# A nanobody against a helix-turn-helix protein from Posidoniimonas corsicana

The starting design was a 126-residue nanobody that sat against a helix-turn-helix protein from Posidoniimonas corsicana, mainly at the end of one helix and the loop beyond it.

Target sequence, possibly one domain of the protein: MAREAEMDEQEAAFADKVRQLMQEQGKSQIELGEQMGVSQSAISNMLSRKCRPQRRTIDRAAEALGVPPTDLWPSYCSDDDSE

Starting nanobody: QVQLQESGGGLVQAGGSLRLSCAASGSTSSIRAMGWYRQAPGKEREFVAGINRGGSTIYADSVKGRFTISRDNAKNTVYLQMNSLKPEDTAVYYCAVLPRSLRLYRLRYAESIAYWGQGTQVTVSS

Backbone model:
Amino acid sequence: MAREAEMDEQEAAFADKVRQLMQEQGKSQIELGEQMGVSQSAISNMLSRKCRPQRRTIDRAAEALGVPPTDLWPSYCSDDDSE
Amino acid sequence: QVQLQESGGGLVQAGGSLRLSCAASGSTSSIRAMGWYRQAPGKEREFVAGINRGGSTIYADSVKGRFTISRDNAKNTVYLQMNSLKPEDTAVYYCAVLPRSLRLYRLRYAESIAYWGQGTQVTVSS
């Protein structure tokens, strides 16, 4: 219960932060998808907050947007630094 | 084991443009991201712009909208198009390369840089 509510908050914050950075950088969903190696529809799904983003998705989005992964997902790399 | 060769510096009037190039050679498969720093006389070296293999870019606030970084992955060469140059852009510009293990955002931190170029002088006269 508490853990699920906490992840919902991070899922919302993730989508909001990605949208904010895209707007600041003038980056379209098509461009972000190209930089992440995914389709525009995958970006649209990522931004819809329908599920927790995978670690790989967080990593690729942070890399494409030029920010630390923890800016997008505060608990990123908490105990495990495997890729 | 990476060598960096910069070119394109020079003297230009305020409002003018210059294009810098930096070609990387050697163990270039270890390069994830490349970028530019600059150092004005009497000042600390500061981050200017960076780009990774996928084309993602980061810029210092002072150059956003005026400078554009780009990359030719086949040639392992990064370019910095500098438009609307101001006297305060006068500096030695250094090419910088991150270790493969570090992410693009780390280019903002000079202590993270694995390889530096020799520098090319840019002088903007008023």

Residues were numbered sequentially along each chain, not by an antibody scheme. All structures and binding outcomes here were computed, with no affinity measurements behind them.

In the nanobody's CDR2, Asn52 hydrogen-bonded to the target's Glu63, Ser56 engaged its Gln35 and Ala64, and Ile58 lay against its Gly66. In CDR3, Arg103 reached the target's Asp59, Pro69 and Tyr76, the backbone of Leu104 bonded to its Glu63, and Tyr105 covered its Val67 and Pro68. Each mutant was made from, and compared with, the best design so far, called the template.

## CDR3 and CDR1 around the helix end

The first mutant carried Y105D, replacing the tyrosine that lay on the target's Val67 and Pro68. Predicted affinity fell steeply, and no reliable binding pose emerged. Aspartate is short and charged, and probably could not cover a nonpolar patch suited to an aromatic ring.

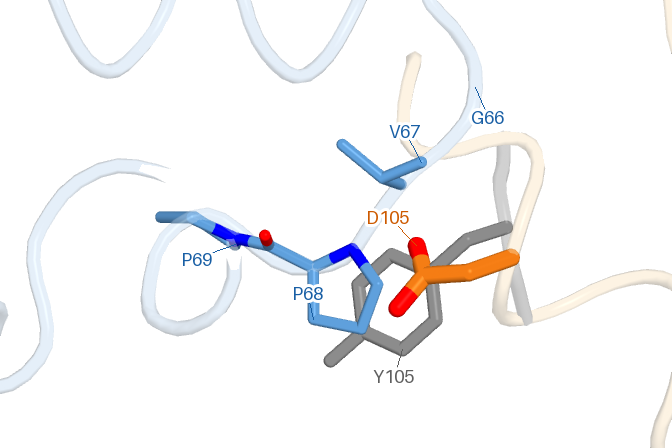
Y105D overlaid on the template's pose near the target's Gly66 to Pro69, with the old side chain gray, the new one orange and target residues blue. Dashes in these pictures mark polar contacts in a single prediction; only those that persist from model to model count as bonds in the text.

R32M changed a CDR1 arginine that only grazed the target's Glu63. The replacement was predicted to be highly deleterious, and the model could not place the nanobody with confidence. So faint an original contact did not explain so large a loss.

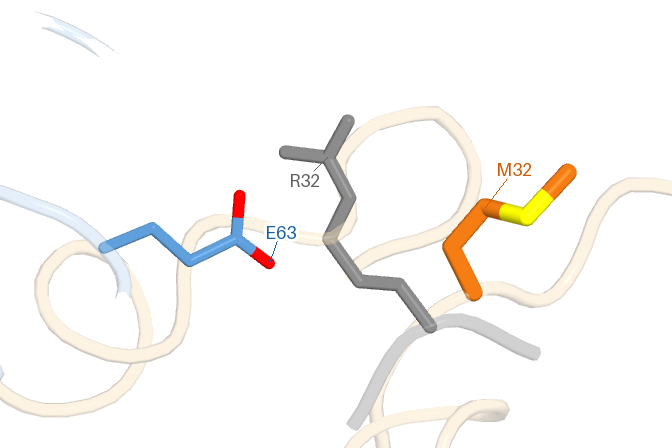
R32M beside the target's Glu63.

In CDR3, L104F altered the residue whose backbone hydrogen-bonded to the target's Glu63. Predicted affinity rose, and this mutant became the template. Phe104 kept the backbone bond and also rested on the target's Gly66, although the nanobody's Asn52 lost its bond to Glu63. Glycine leaves the main chain exposed, and a flat ring may have covered that surface well.

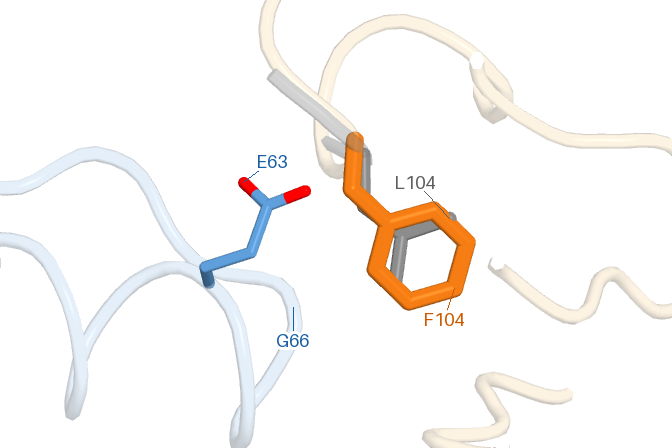
L104F with the target's Glu63 and Gly66.

R103T replaced an arginine that formed a salt bridge with the target's Asp59, lay against Pro69 and hydrogen-bonded to Tyr76. This was predicted to impair binding severely, leaving no dependable pose. Threonine presumably lacked both the reach and the positive charge to serve these partners.

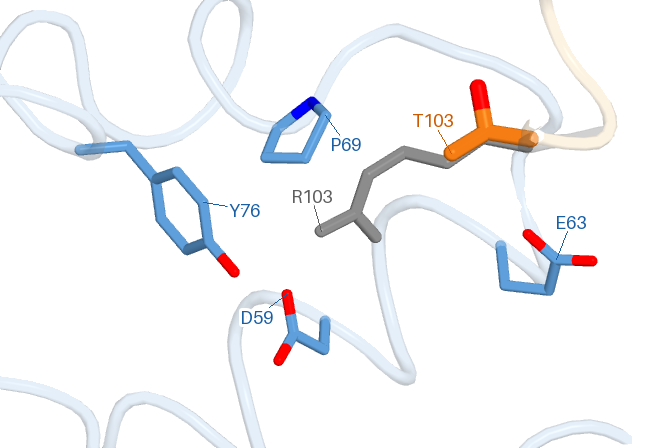
R103T overlaid on the template's pose, among the target's Asp59, Glu63, Pro69 and Tyr76.

## The Gln35 edge and the Glu63 surface

G55K and F104L were combined. Gly55 had just brushed the target's Gln35, while Phe104 bonded to Glu63 through its backbone and lay on Gly66. The mutant was inferior by the score.

Lys55 made a backbone hydrogen bond to Gln35, Leu104 kept the contacts of the phenylalanine, and Asn52 regained its bond to Glu63. However, the nanobody's Arg32 lost a salt bridge that it made to Glu63 in the template, and Arg103 came away from the target's Pro69. Undoing the earlier gain at 104 was a plausible cause, but the lysine's share was unknown.

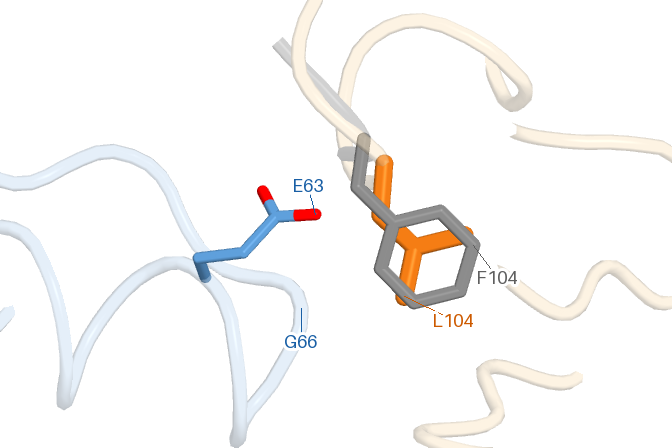
F104L with the target's Glu63 and Gly66.

G54V and G55L gave side chains to adjacent CDR2 glycines, both only lightly in touch with the target's Gln35. The pair was predicted to be beneficial and was carried forward. Val54 packed against Gln35, Leu55 remained marginal, and Asn52 gained a hydrogen bond to the backbone of the target's Glu63. Added packing or a less flexible loop could have helped, and neither replacement was tested alone.

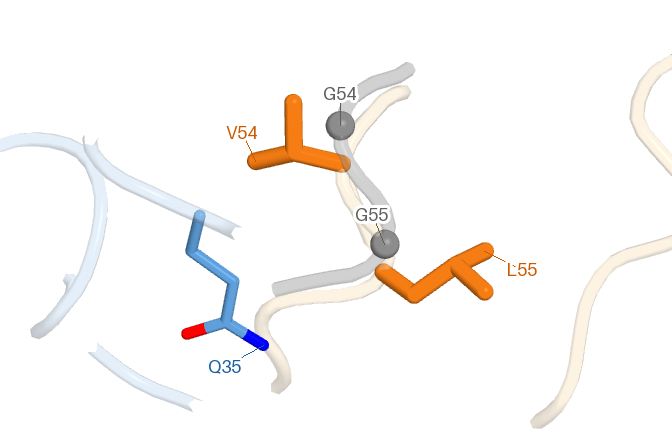
G54V and G55L beside the target's Gln35.

R32G removed the side chain that formed the template's salt bridge with the target's Glu63. The change was predicted to be neutral and was not kept. Gly32 had no lasting contact with the target, so the bridge appeared dispensable in this template, perhaps because exposed ion pairs gain little over being solvated. Why glycine was accepted when methionine had not been remained unclear, though the templates differed.

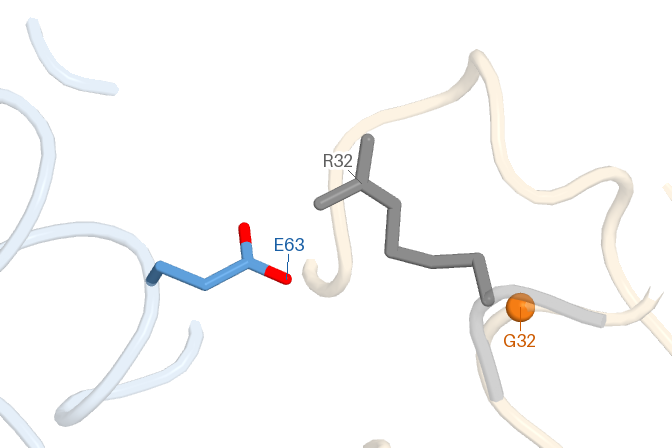
R32G beside the target's Glu63.

Another mutant joined S56G to F104L. Ser56 had hydrogen-bonded to the target's Gln35 and the backbone of Ala64, and also packed against Ala64; Phe104 had engaged Glu63 and Gly66. Predicted affinity dropped sharply, with no trustworthy pose. Glycine may have loosened CDR2 and given up the Ala64 packing, but its effect could not be separated from the loss of the ring at 104.

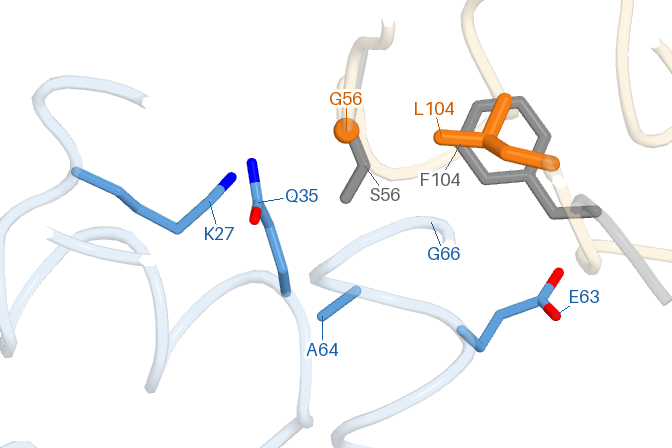
S56G and F104L overlaid on the template's pose, near the target's Lys27, Gln35, Glu63, Ala64 and Gly66.

I113A shortened a CDR3 residue that had no persistent contact with the target. It was predicted to be tolerated without benefit, and the template stayed the same. Ala113 likewise made no steady contact, as expected of a position outside the interface.

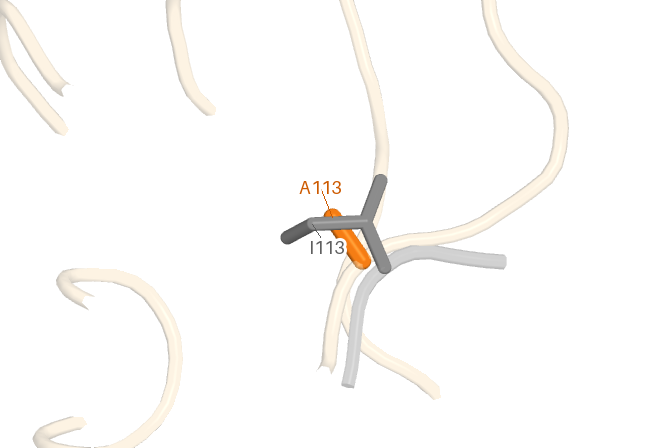
I113A, with no target residue close enough to be drawn.

## The Ala64 site and the neighboring CDR3 contacts

S56T added a methyl group to the serine that bonded to the target's Gln35 and Ala64 and rested against the latter. The replacement was predicted to be very damaging. Yet Thr56 kept all these contacts and also reached the target's Leu65, while the nanobody's Tyr105 gained packing on Pro69. The contacts alone did not account for the result. A branched side chain may have crowded a tight site or strained the loop.

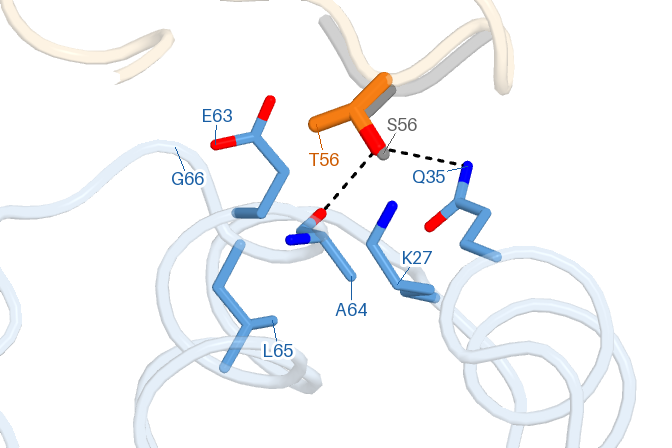
S56T among the target's Lys27, Gln35 and Glu63 to Gly66.

S56N came together with R103Y. Ser56 had engaged the target's Gln35 and Ala64, and Arg103 had held Asp59, Pro69 and Tyr76, though it lay near the like charge of the target's Arg55. The mutant was predicted to bind far more weakly and could not be confidently positioned. Any relief of repulsion was probably outweighed by losing the salt bridge, enlarging residue 56, or both.

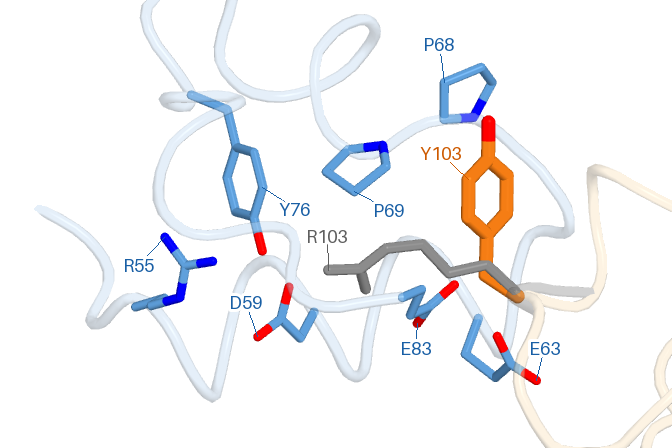
R103Y overlaid on the template's pose, with target residues including Arg55, Asp59, Pro69 and Tyr76.

Within CDR3, L102A was paired with F104R. Leu102 had no stable target contact, whereas Phe104 lay on the target's Gly66 and made its backbone bond to Glu63. Together they were predicted to be strongly deleterious, and no convincing complex formed in the model. A flexible, charged arginine may have covered Gly66 poorly despite the acid nearby, although Leu102 could also have supported the loop.

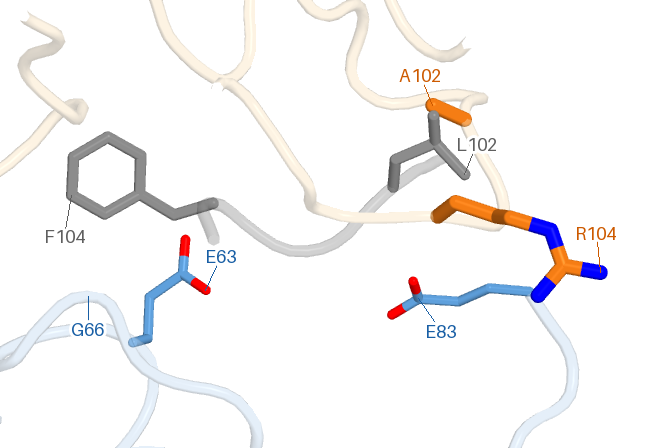
F104R and L102A overlaid on the template's pose, near the target's Glu63, Gly66 and Glu83.

L55D and F104E introduced acids in place of the leucine that skimmed the target's Gln35 and the phenylalanine at Glu63 and Gly66. Predicted affinity fell a long way, and the pose became uncertain. Repulsion between Glu104 and the target's Glu63 was a reasonable explanation, along with the lost ring, but Asp55 may have contributed.

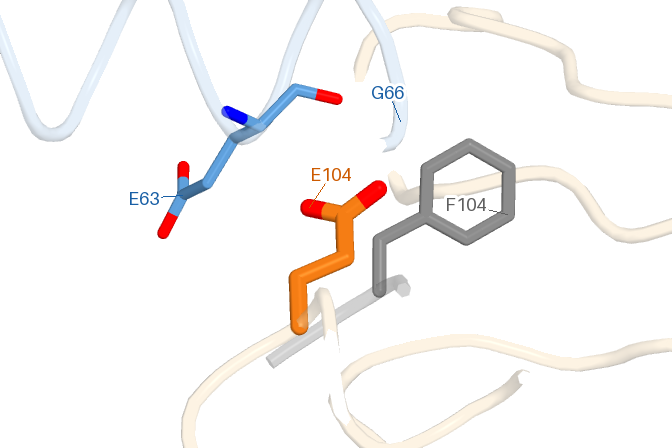
F104E with the target's Glu63 and Gly66.

S56A and R100S were then combined. The first removed the hydroxyl from the serine that bonded to the target's Gln35 and Ala64; the second replaced an arginine with no consistent target contact. The pair was predicted to improve binding and entered the template.

Ala56 still packed on Ala64 but made neither hydrogen bond, and Ser100 stayed clear of the interface. The serine's bonds were thus not required, and a small nonpolar group may have fitted at a lower cost in desolvation. An indirect effect of R100S on CDR3 could not be excluded.

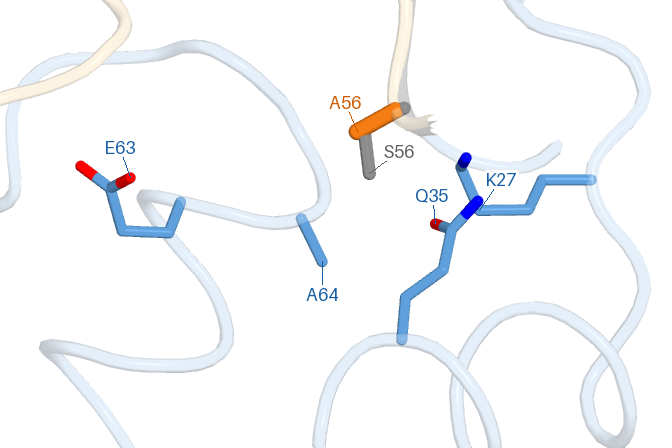
S56A among the target's Lys27, Gln35, Glu63 and Ala64.

## The Glu63 backbone and the rim of the loop

N52F replaced the CDR2 asparagine that hydrogen-bonded to the backbone of the target's Glu63. The mutant was markedly inferior in predicted binding and had no well-defined pose. A phenyl ring could not supply that bond and was probably too bulky so near the target's main chain.

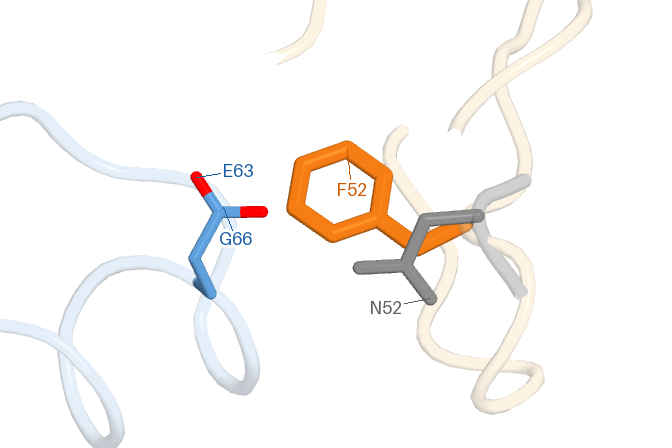
N52F overlaid on the template's pose, near the target's Glu63 and Gly66.

R106L was combined with I113A. Arg106 had only a fleeting contact with the target's Asp80, and Ile113 had no steady partner. Predicted affinity fell, and neither new residue held a contact with the target. Because I113A alone had been neutral in an earlier template, R106L was the likelier cause, perhaps through lost attraction to the target's acidic tail.

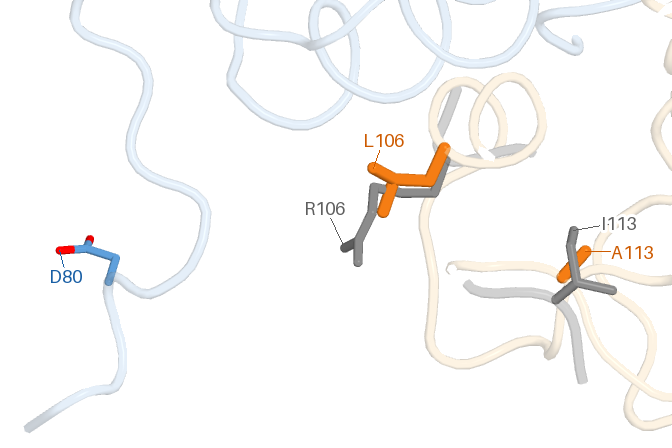
R106L and I113A, with the target's Asp80.

R108Y exchanged an arginine at the fringe of the target's Gly66 for an aromatic residue. Predicted binding was essentially unchanged, and the replacement was not retained. Tyr108 touched Gly66 just as lightly, suggesting that neither side chain contributed much there.

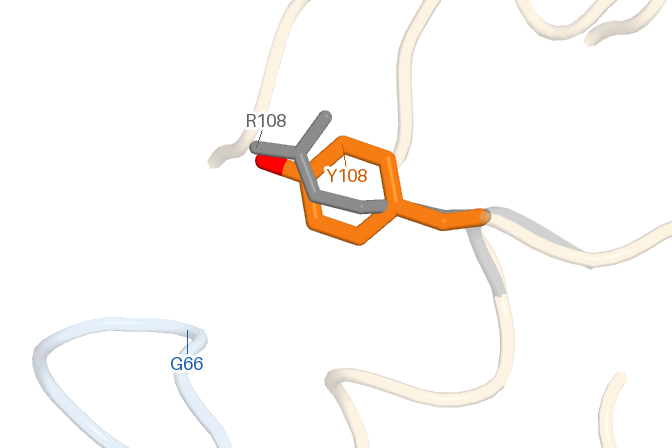
R108Y beside the target's Gly66.

R32P and R103E replaced the arginines that formed salt bridges with the target's Glu63 and Asp59, respectively; Arg103 also contacted Pro69 and Tyr76. The combination was predicted to be severely damaging, and no credible pose was found. Reversing the charge facing Asp59 was a likely cause, consistent with the loss seen for threonine at 103, though proline may also have distorted CDR1.

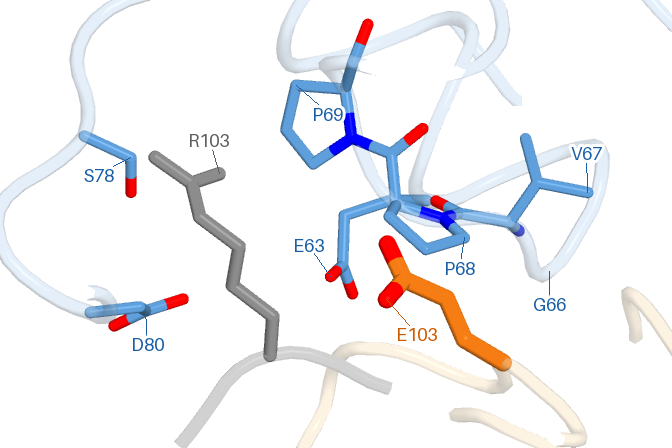
R103E overlaid on the template's pose, with target residues including Glu63, Pro69, Ser78 and Asp80.

N52D and Y105F made modest structural changes to the asparagine bonded to the backbone of the target's Glu63 and the tyrosine lying on Val67 and Pro68. They were predicted to impair binding greatly, leaving the placement unresolved. Aspartate cannot normally donate a hydrogen bond as an amide does, and it would have brought negative charge close to Glu63. Phenylalanine kept the ring, but the cost of removing the hydroxyl was not isolated.

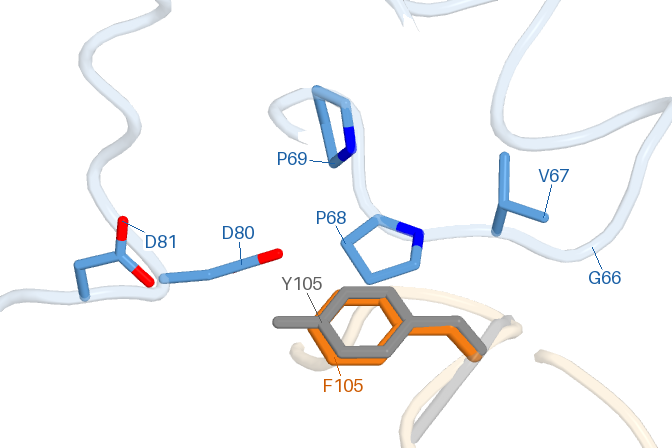
Y105F overlaid on the template's pose, near the target's Gly66 to Pro69, Asp80 and Asp81.

## The interface as a whole

The best design carried G54V, G55L, S56A, R100S and L104F. It was predicted to bind far better than the starting nanobody, although confidence in its modelled interface was only moderate.

Its sequence was: QVQLQESGGGLVQAGGSLRLSCAASGSTSSIRAMGWYRQAPGKEREFVAGINRVLATIYADSVKGRFTISRDNAKNTVYLQMNSLKPEDTAVYYCAVLPSSLRFYRLRYAESIAYWGQGTQVTVSS

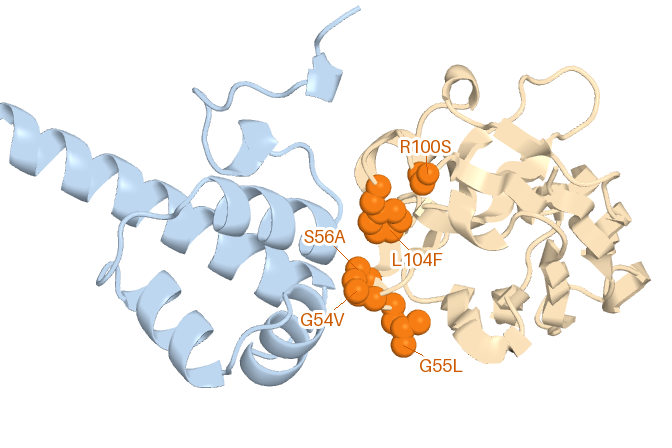
The whole final complex, with the target pale blue, the nanobody pale orange and the side chains that differ from the start as orange spheres.

The predictions favored a binder that covered the target's Glu63 to Pro69 with close packing and well-placed polar groups. In CDR3, this meant a long, positive arginine at 103 for the target's Asp59, Pro69 and Tyr76, a phenylalanine at 104 over Glu63 and Gly66, and a tyrosine at 105 on Val67 and Pro68. In CDR2, it meant a compact, neutral hydrogen-bonding residue at 52 and a small unbranched one at 56 against the target's Ala64. Nonpolar residues at 54 and 55 were favored as a pair near Gln35, while Ile58, never varied, lay on Gly66.

Positions 108 and 113 accepted the replacements tried, and Arg106 appeared worth keeping. Arg32 could give way to glycine in one template but not to methionine in another. The predictions argued against bulk at 52, branching at 56, loss of the arginine at 103, and acidic residues facing this already acidic surface, although several of those acids were tested only alongside another replacement. Extra contacts were no guarantee of higher predicted affinity, and the fit of each side chain to its site appeared to matter more.